The binder covers a surface of a bacterial VOC family protein where strands bearing aromatic and aliphatic side chains are bordered by loops rich in histidine, proline and acidic residues.

Target sequence: MARMGNPVVHFEVGCRDKDRSAKFFSDCFGWEAGPYHDLAKSLTPGGDSIDGHVTALGHEPHNYVLFYIEVEDIAAALEKVTAEGGAAHIGPLEIPGDGRSFAWFKDPDGNMLGLITPKAD

Starting binder: MEKVEYERIGGFDFYLVFDDDEDDEDDDELEVRLLYNGKLVFRRKFLKESGVTAETVERFLEQIEQIMDQLKDQSPETIVRILERLFSVLAMVQ

Here is the predicted structure of the unmutated complex.
Amino acid sequence: MARMGNPVVHFEVGCRDKDRSAKFFSDCFGWEAGPYHDLAKSLTPGGDSIDGHVTALGHEPHNYVLFYIEVEDIAAALEKVTAEGGAAHIGPLEIPGDGRSFAWFKDPDGNMLGLITPKAD
Amino acid sequence: MEKVEYERIGGFDFYLVFDDDEDDEDDDELEVRLLYNGKLVFRRKFLKESGVTAETVERFLEQIEQIMDQLKDQSPETIVRILERLFSVLAMVQ
Repeated sequence: MARMGNPVVHFEVGCRDKDRSAKFFSDCFGWEAGPYHDLAKSLTPGGDSIDGHVTALGHEPHNYVLFYIEVEDIAAALEKVTAEGGAAHIGPLEIPGDGRSFAWFKDPDGNMLGLITPKAD
Repeated sequence: MEKVEYERIGGFDFYLVFDDDEDDEDDDELEVRLLYNGKLVFRRKFLKESGVTAETVERFLEQIEQIMDQLKDQSPETIVRILERLFSVLAMVQ
């Protein structure tokens, strides 16, 4: 049998202030922080870690943590999510210019999480 | 010279504002403005370094239009929050 589970490949942390949040993780844990977009800062923990970002969207909930699970077929994954007591929330949507697609779903306890397709090599 | 492109999706007005001065290499700002009932409900600037262009946003809006039925039972306030979060995904193209 091939791979037993789909990996987590990215994380996202909600915040009220992207620069303050990025500095917090940098000062506490030595993570590198860099540009991402006007509402977010990248976080690079280093080593074999996945990377992520903090985002200040300016609305509630401002505090959240989500991660993105890599899947080959988002529609098929969302069918499994729904069959197992979760719910699709948004997507699938293609990311223009990237070649990947993503979606957001809720698990049975209401946690919002993400799905994303693999990067092309 | 400032250009404005416009599209209406699901009762929301989207304005794409950018400088299309072909002789000016500094026309690198693109701004999306979202209005509801004539009132600005959010705006988002994309710097040249982000790689986000008017075409990028236009293609993204086409996909948002396709999913608007999934949002029809949500309040306008909730839809605005969802849309703002969706636009943050464009930066994941890093």

Every structure and binding outcome here comes from prediction, and none from measurement.

At the start, the binder's second helix lies across target L57, Y64, F102 and W104, its first helix runs along target I90 to P96, and its fourth strand meets the target loop around H37. Each mutant is compared with the parent sequence, the best design up to that point. Replacements always refer to the binder.

The mutant combining F60H and I82S is a poorer predicted binder. In the parent sequence, F60 on the first helix rests against target P96 and F102, and I82 on the second touches target I90. The mutant cannot be placed reliably on the target. Making two hydrophobic contacts polar is a plausible cause, although their effects cannot be separated.

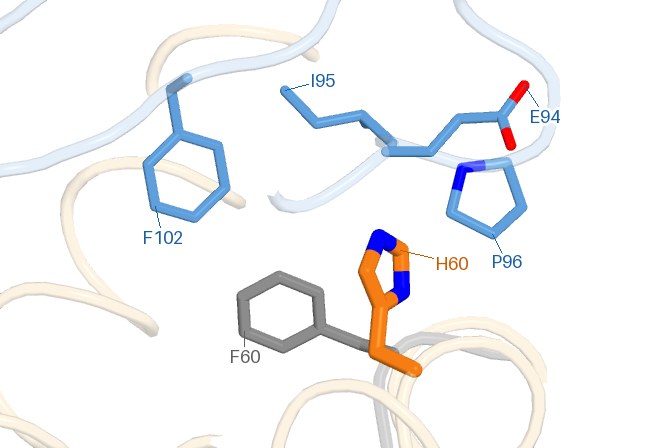
F60H beside target E94, I95, P96 and F102, with the old side chain gray, the new one orange and target residues blue. These views use one predicted model apiece and draw its polar contacts as dashes; a bond that most other predictions lack is treated as absent in the text.

Together, V89I and A91N leave predicted binding about the same. On the second helix, I89 keeps valine's contacts with target I95, F102 and W104 and also reaches Y68. N91 retains target H37 but loses Y36. The extra reach brings no net benefit, and neither replacement is kept.

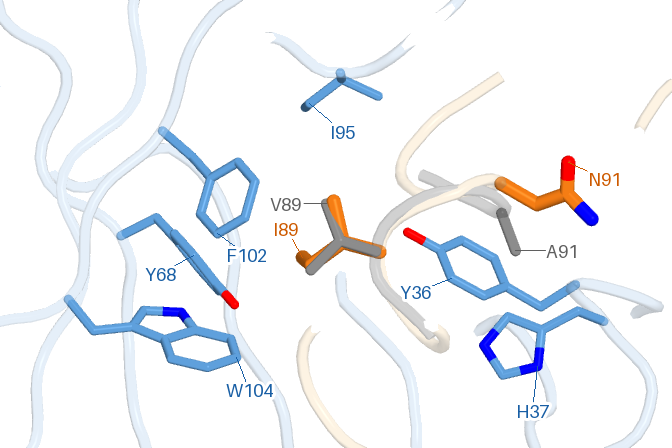
V89I and A91N among target Y36, H37, Y68, I95, F102 and W104.

V89A alone is predicted to be damaging, and no dependable complex emerges. Alanine is probably too short to fill the hydrophobic space that valine occupies between target I95, F102 and W104.

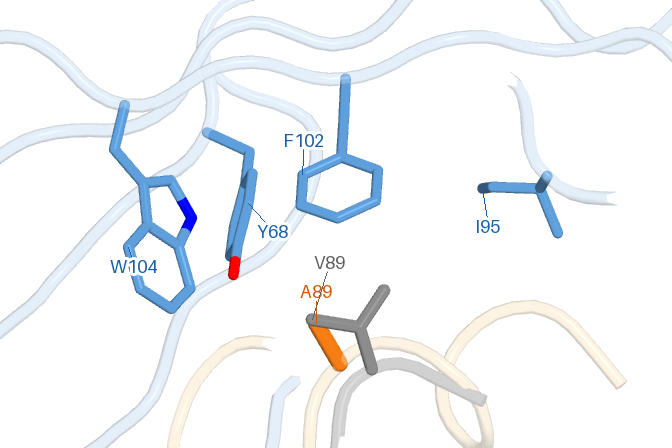
V89A facing target Y68, I95, F102 and W104.

With R85F, predicted binding is weaker and the binder's position becomes uncertain. R85, on the second helix, lies against target L57, Y64 and W104. Those neighbors might seem to suit phenylalanine, but a rigid ring apparently cannot stand in for a long, flexible chain with a charged tip.

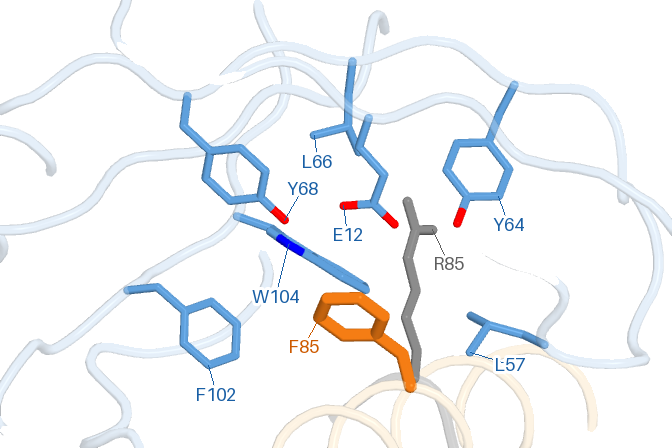
R85F with target residues including E12, L57, Y64 and W104.

V4I, K39E and R81A are predicted to be tolerated as a group, without improving on the parent sequence. The first two are strand positions with no lasting target contact. A81 gives up arginine's contact with target H59, while binder K45 and E84 gain contacts with target D38 and L57. The H59 contact therefore looks dispensable in this setting.

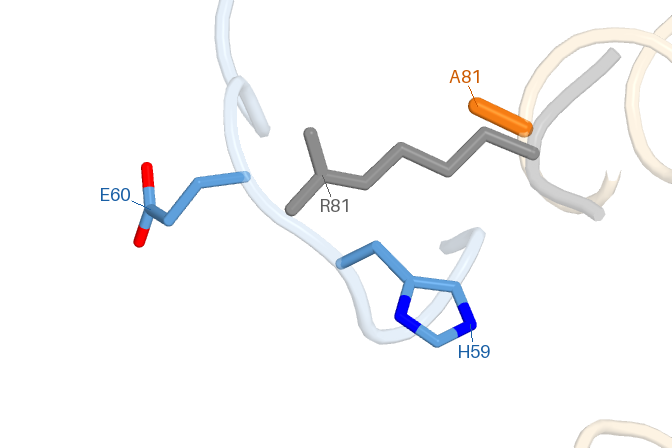
R81A near target H59 and E60.

Pairing F60I with I64M on the first helix makes little predicted difference. I60 loses target F102 and only grazes P96, and M64 loses a marginal contact with target L93. An aromatic ring at binder position 60 does not seem essential.

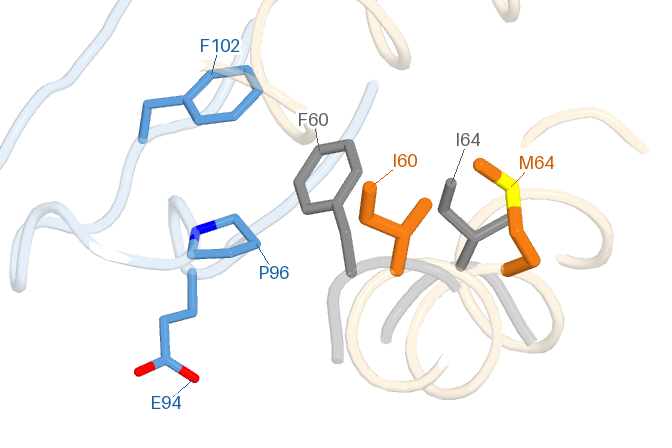
F60I and I64M, shown with target E94, P96 and F102.

The mutant carrying R44K, E84V and V89W is also predicted to be tolerated, with no gain. On the fourth strand, K44 keeps target H37 but loses L39 and the salt bridge to D38. V84 settles against target L57. W89 trades target W104 for I116 and Y68, hydrogen bonding to the latter, so this site appears to have room for a much larger side chain.

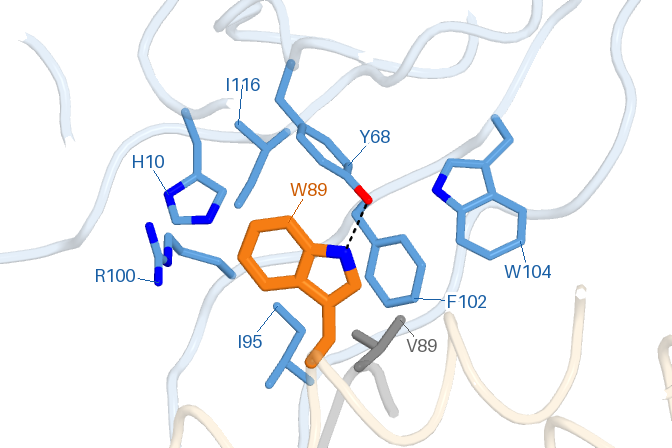
V89W among target residues including Y68, I95, F102, W104 and I116.

Predicted binding weakens with I64T, L86F and L90N, which yield no reliable arrangement of the two proteins. Binder I64 and L90 only brush the target in the parent sequence, whereas L86 sits against target L93, F102 and W104. Phenylalanine may crowd that site, or the two polar replacements may loosen the binder's own helices.

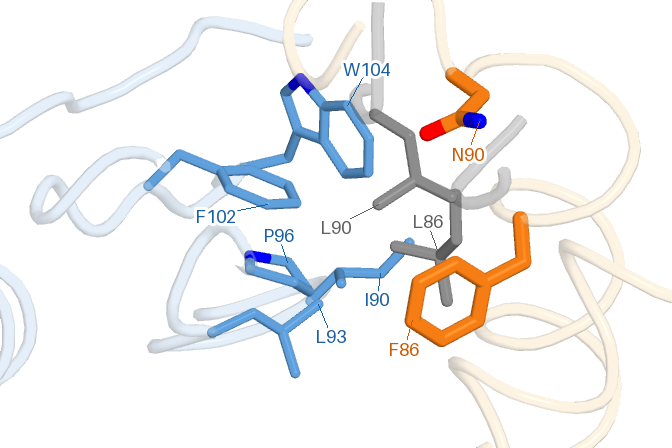
L86F and L90N near target I90, L93, P96, F102 and W104.

L16V, T56I and A91S give a better predicted binder, which becomes the parent sequence. V16 lies on a strand without steady target contact, I56 on the first helix only skims target P96 and G97, and S91 keeps alanine's contacts with target Y36 and H37. Elsewhere, binder K45 gains contact with target D38, and E84 hydrogen bonds to target H59. These modest shifts do not single out a cause.

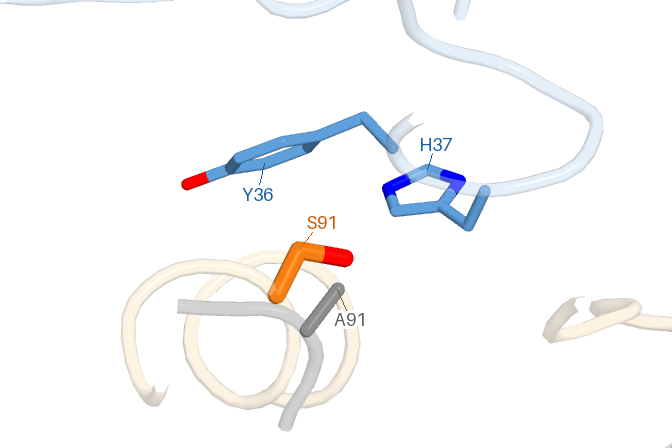
A91S beside target Y36 and H37.

S88D is predicted to be advantageous and is carried forward. Serine at this second-helix position makes only glancing contacts. Aspartate hydrogen bonds to target H37, H53 and T55 and lies against T55 and L57. A carboxylate is well suited to accepting several hydrogen bonds, which seem to outweigh the nearby negative charge of target E12.

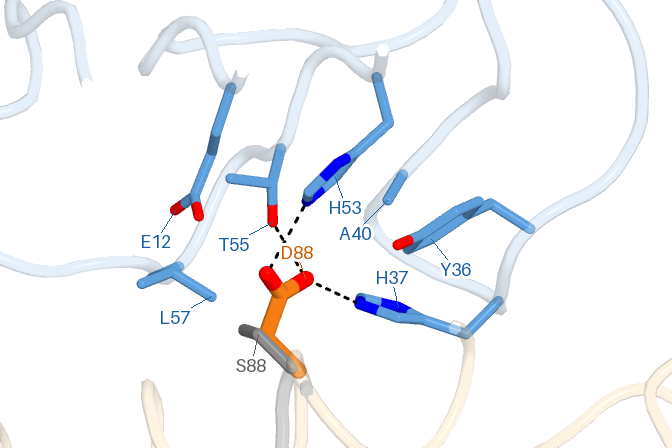
S88D with target residues including E12, H37, H53, T55 and L57.

R85V makes a far poorer predicted binder. In the current parent sequence, R85 forms a salt bridge with target E12 and touches L57, Y64, W104 and M112. Valine retains only L57 and W104, and hydrogen bonds from binder K45 and S91 to the target backbone also disappear. With phenylalanine unfavorable too, the site probably needs both arginine's reach and its charge, which may also ease repulsion between binder D88 and target E12.

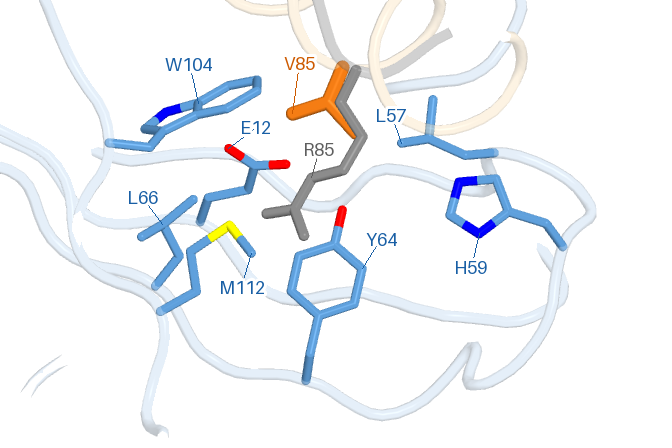
R85V with target residues including E12, L57, Y64, W104 and M112.

The combination of L47F, R59K, D88S and V93L is predicted to be damaging. F47 on the fourth strand exchanges target P35 for D38, and L93 at the end of the second helix gains firmer contact with target I95 and D98. K59 loses arginine's salt bridge to target E94, and S88 keeps only the hydrogen bond to target H37. Undoing the favorable aspartate is the likeliest cause, though the others may contribute.

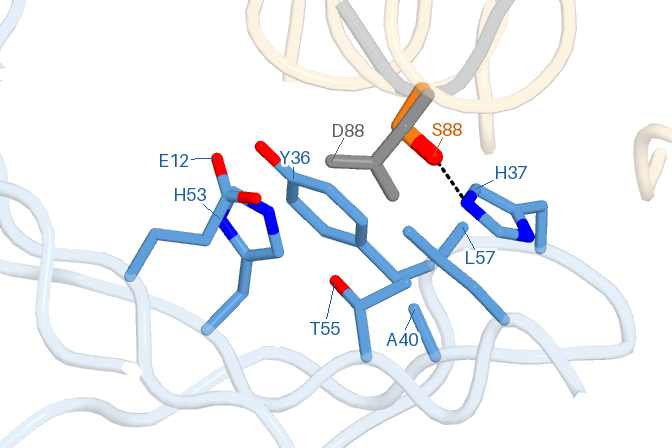
D88S with target residues including H37, H53, T55 and L57.

With L47F and Q63E, predicted binding is stronger, and both enter the parent sequence. Leucine touches target P35 and H37, whereas the broader ring of F47 spans P35, Y36, H37 and D38. On the first helix, E63 preserves the hydrogen bond to the backbone of target E94 and adds contact with L93, despite bringing like charges together. Wider loop coverage is an appealing explanation, but neither replacement is tested alone.

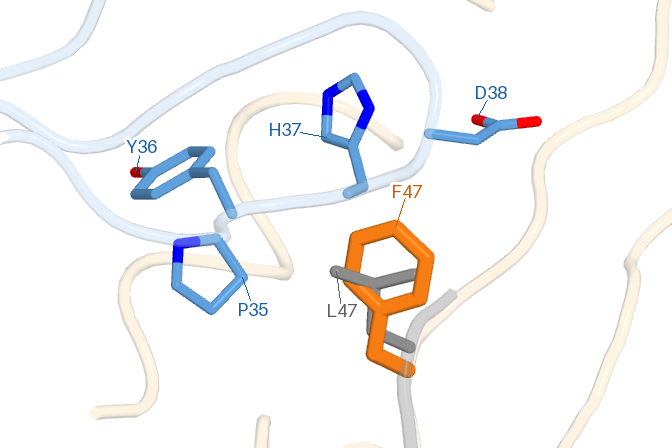
L47F along target P35, Y36, H37 and D38.

F46L has a neutral predicted effect and is not retained. This fourth-strand residue goes from grazing target H37 to resting on it, and binder R44 gains contact with target L39, without apparent benefit.

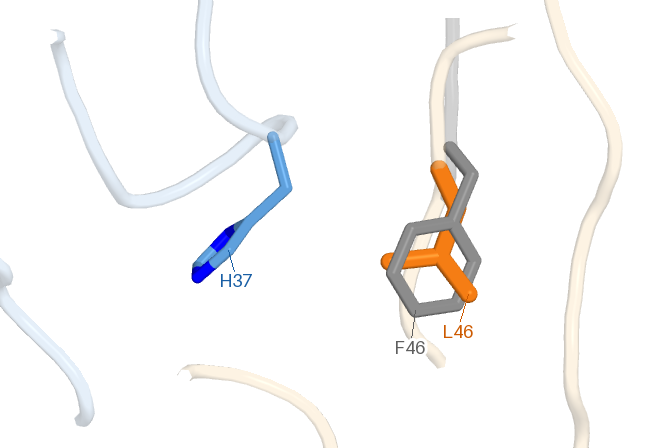
F46L next to target H37.

A poorer predicted binder results from Q70L, V89M and Q94E. L70 cannot make glutamine's side-chain hydrogen bond to the backbone of target G91. M89 exchanges target I95 for Y68, and binder E94 loses a faint contact with target K119. The salt bridge from binder R44 to target D38 also goes. Since other large residues are tolerated at position 89, methionine's size alone is an unconvincing explanation.

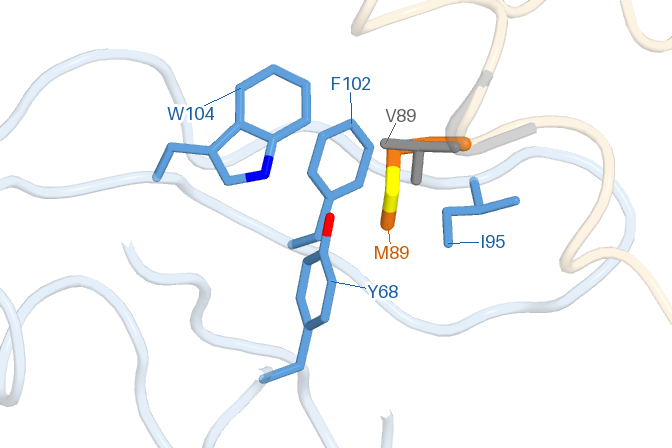
V89M among target Y68, I95, F102 and W104.

R44M, A54P, F60Y and V93S are jointly predicted to be advantageous and define the new parent sequence. M44 gives up the salt bridge to target D38 but touches L39 as well as H37. Y60 keeps target P96 and F102 while losing L93, S93 rests against target D98, and P54 makes no steady target contact. Binder R81 gains a hydrogen bond to the backbone of target E60, and D88 gains contact with target L57. No single replacement can be credited.

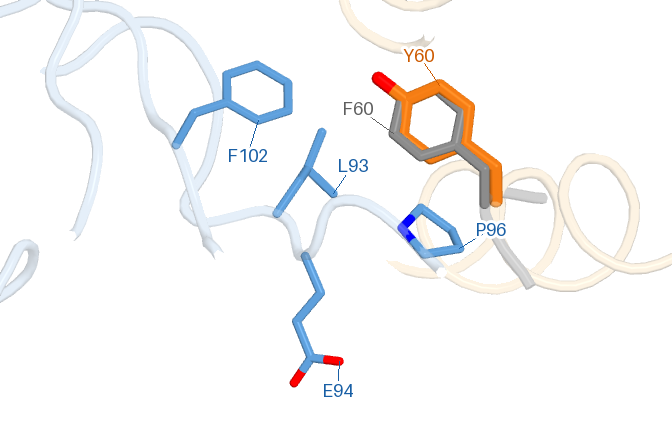
F60Y beside target L93, E94, P96 and F102.

Predicted binding is much weaker with R59E and E84D. E59 still touches target P96, and D84 keeps target L57 while adding a hydrogen bond to H59. However, binder F47 loses target P35 and Y36, and I56 loses P96. The charge reversal puts another acid near binder E63 and target E94, so repulsion may be responsible, though the shorter side chain at 84 could also matter.

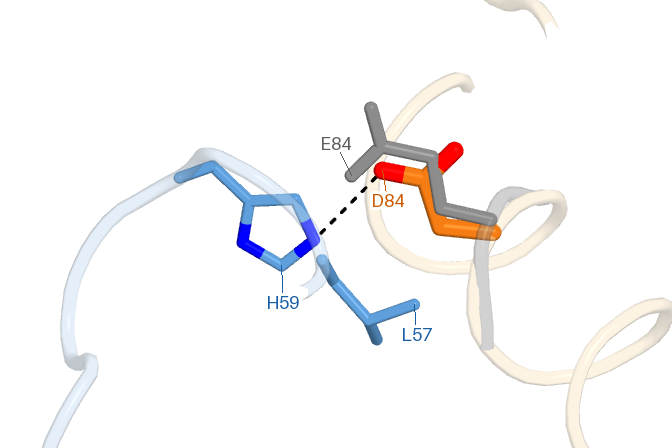
E84D near target L57 and H59.

F46Y, F47V, E84Y and L86H are predicted to be severely damaging. Y46 touches target H37 and Y84 adds target L39, but V47 keeps only P35 of its four loop partners. H86 loses target W104 and brings a polar ring into a hydrophobic patch. Binder E63 and R81 also lose their hydrogen bonds to the target backbone. The replacements at 47 and 86 are the most plausible culprits.

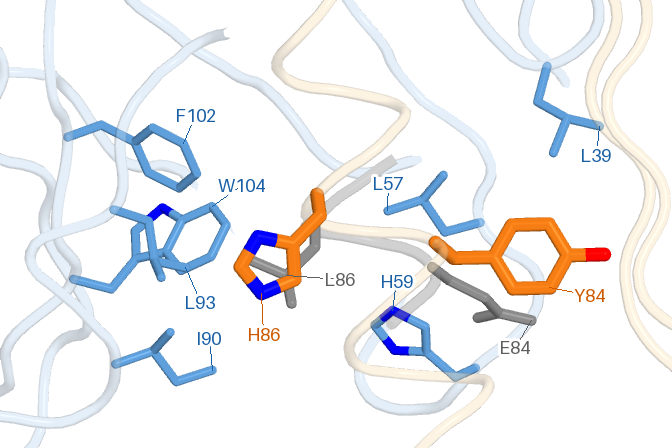
L86H and E84Y with target residues including L39, L57, L93, F102 and W104.

Q94N is predicted to be tolerated but is not adopted. Shortening the binder's terminal residue removes its hydrogen bond to the backbone of target Y36, which suggests that this bond contributes little.

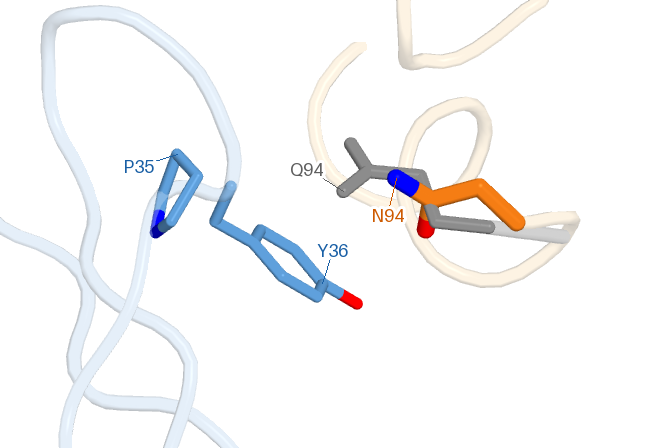
Q94N near target P35 and Y36.

The best design overall carries L16V, R44M, L47F, A54P, T56I, F60Y, Q63E, S88D, A91S and V93S. It is a far better predicted binder than the starting design, with a confidently modelled interface.

Final binder: MEKVEYERIGGFDFYVVFDDDEDDEDDDELEVRLLYNGKLVFRMKFFKESGVTPEIVERYLEEIEQIMDQLKDQSPETIVRILERLFDVLSMSQ

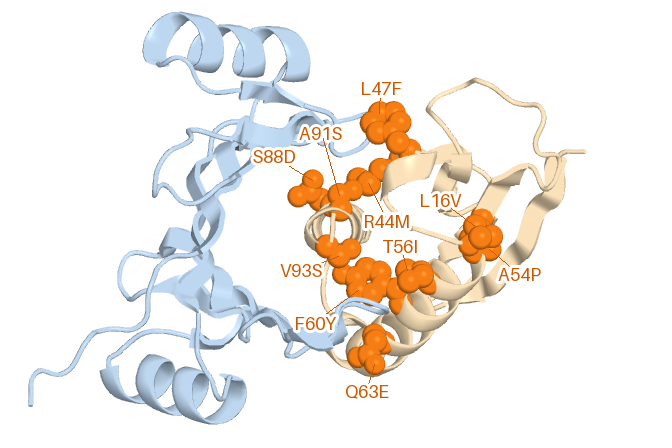
The final complex, with the target pale blue, the binder pale orange and side chains that differ from the start shown as orange spheres.

The predictions favor a second helix that combines hydrophobic packing with two well-placed charges. Binder R85 reaches target E12 while lying against Y64 and W104, and D88 hydrogen bonds to target H37, H53 and T55. L86 and V89 cover the patch formed by target L93, I95, F102 and W104. Position 89 appears to need a hydrophobic side chain larger than alanine. The clearest changes to avoid are V89A, R85F and R85V, each predicted to be damaging alone.

The remaining preferences rest on combined replacements and are less certain. They favor phenylalanine at binder position 47 across target P35 to D38, tyrosine or another largely nonpolar residue at 60 beside target P96, and glutamine or glutamate at 63 to bond with the backbone of target E94. They argue against replacing L86 with phenylalanine or histidine, reverting D88 to serine, or making position 59 acidic. A salt bridge from binder position 44 appears optional, and extra contacts alone are no assurance of stronger predicted binding.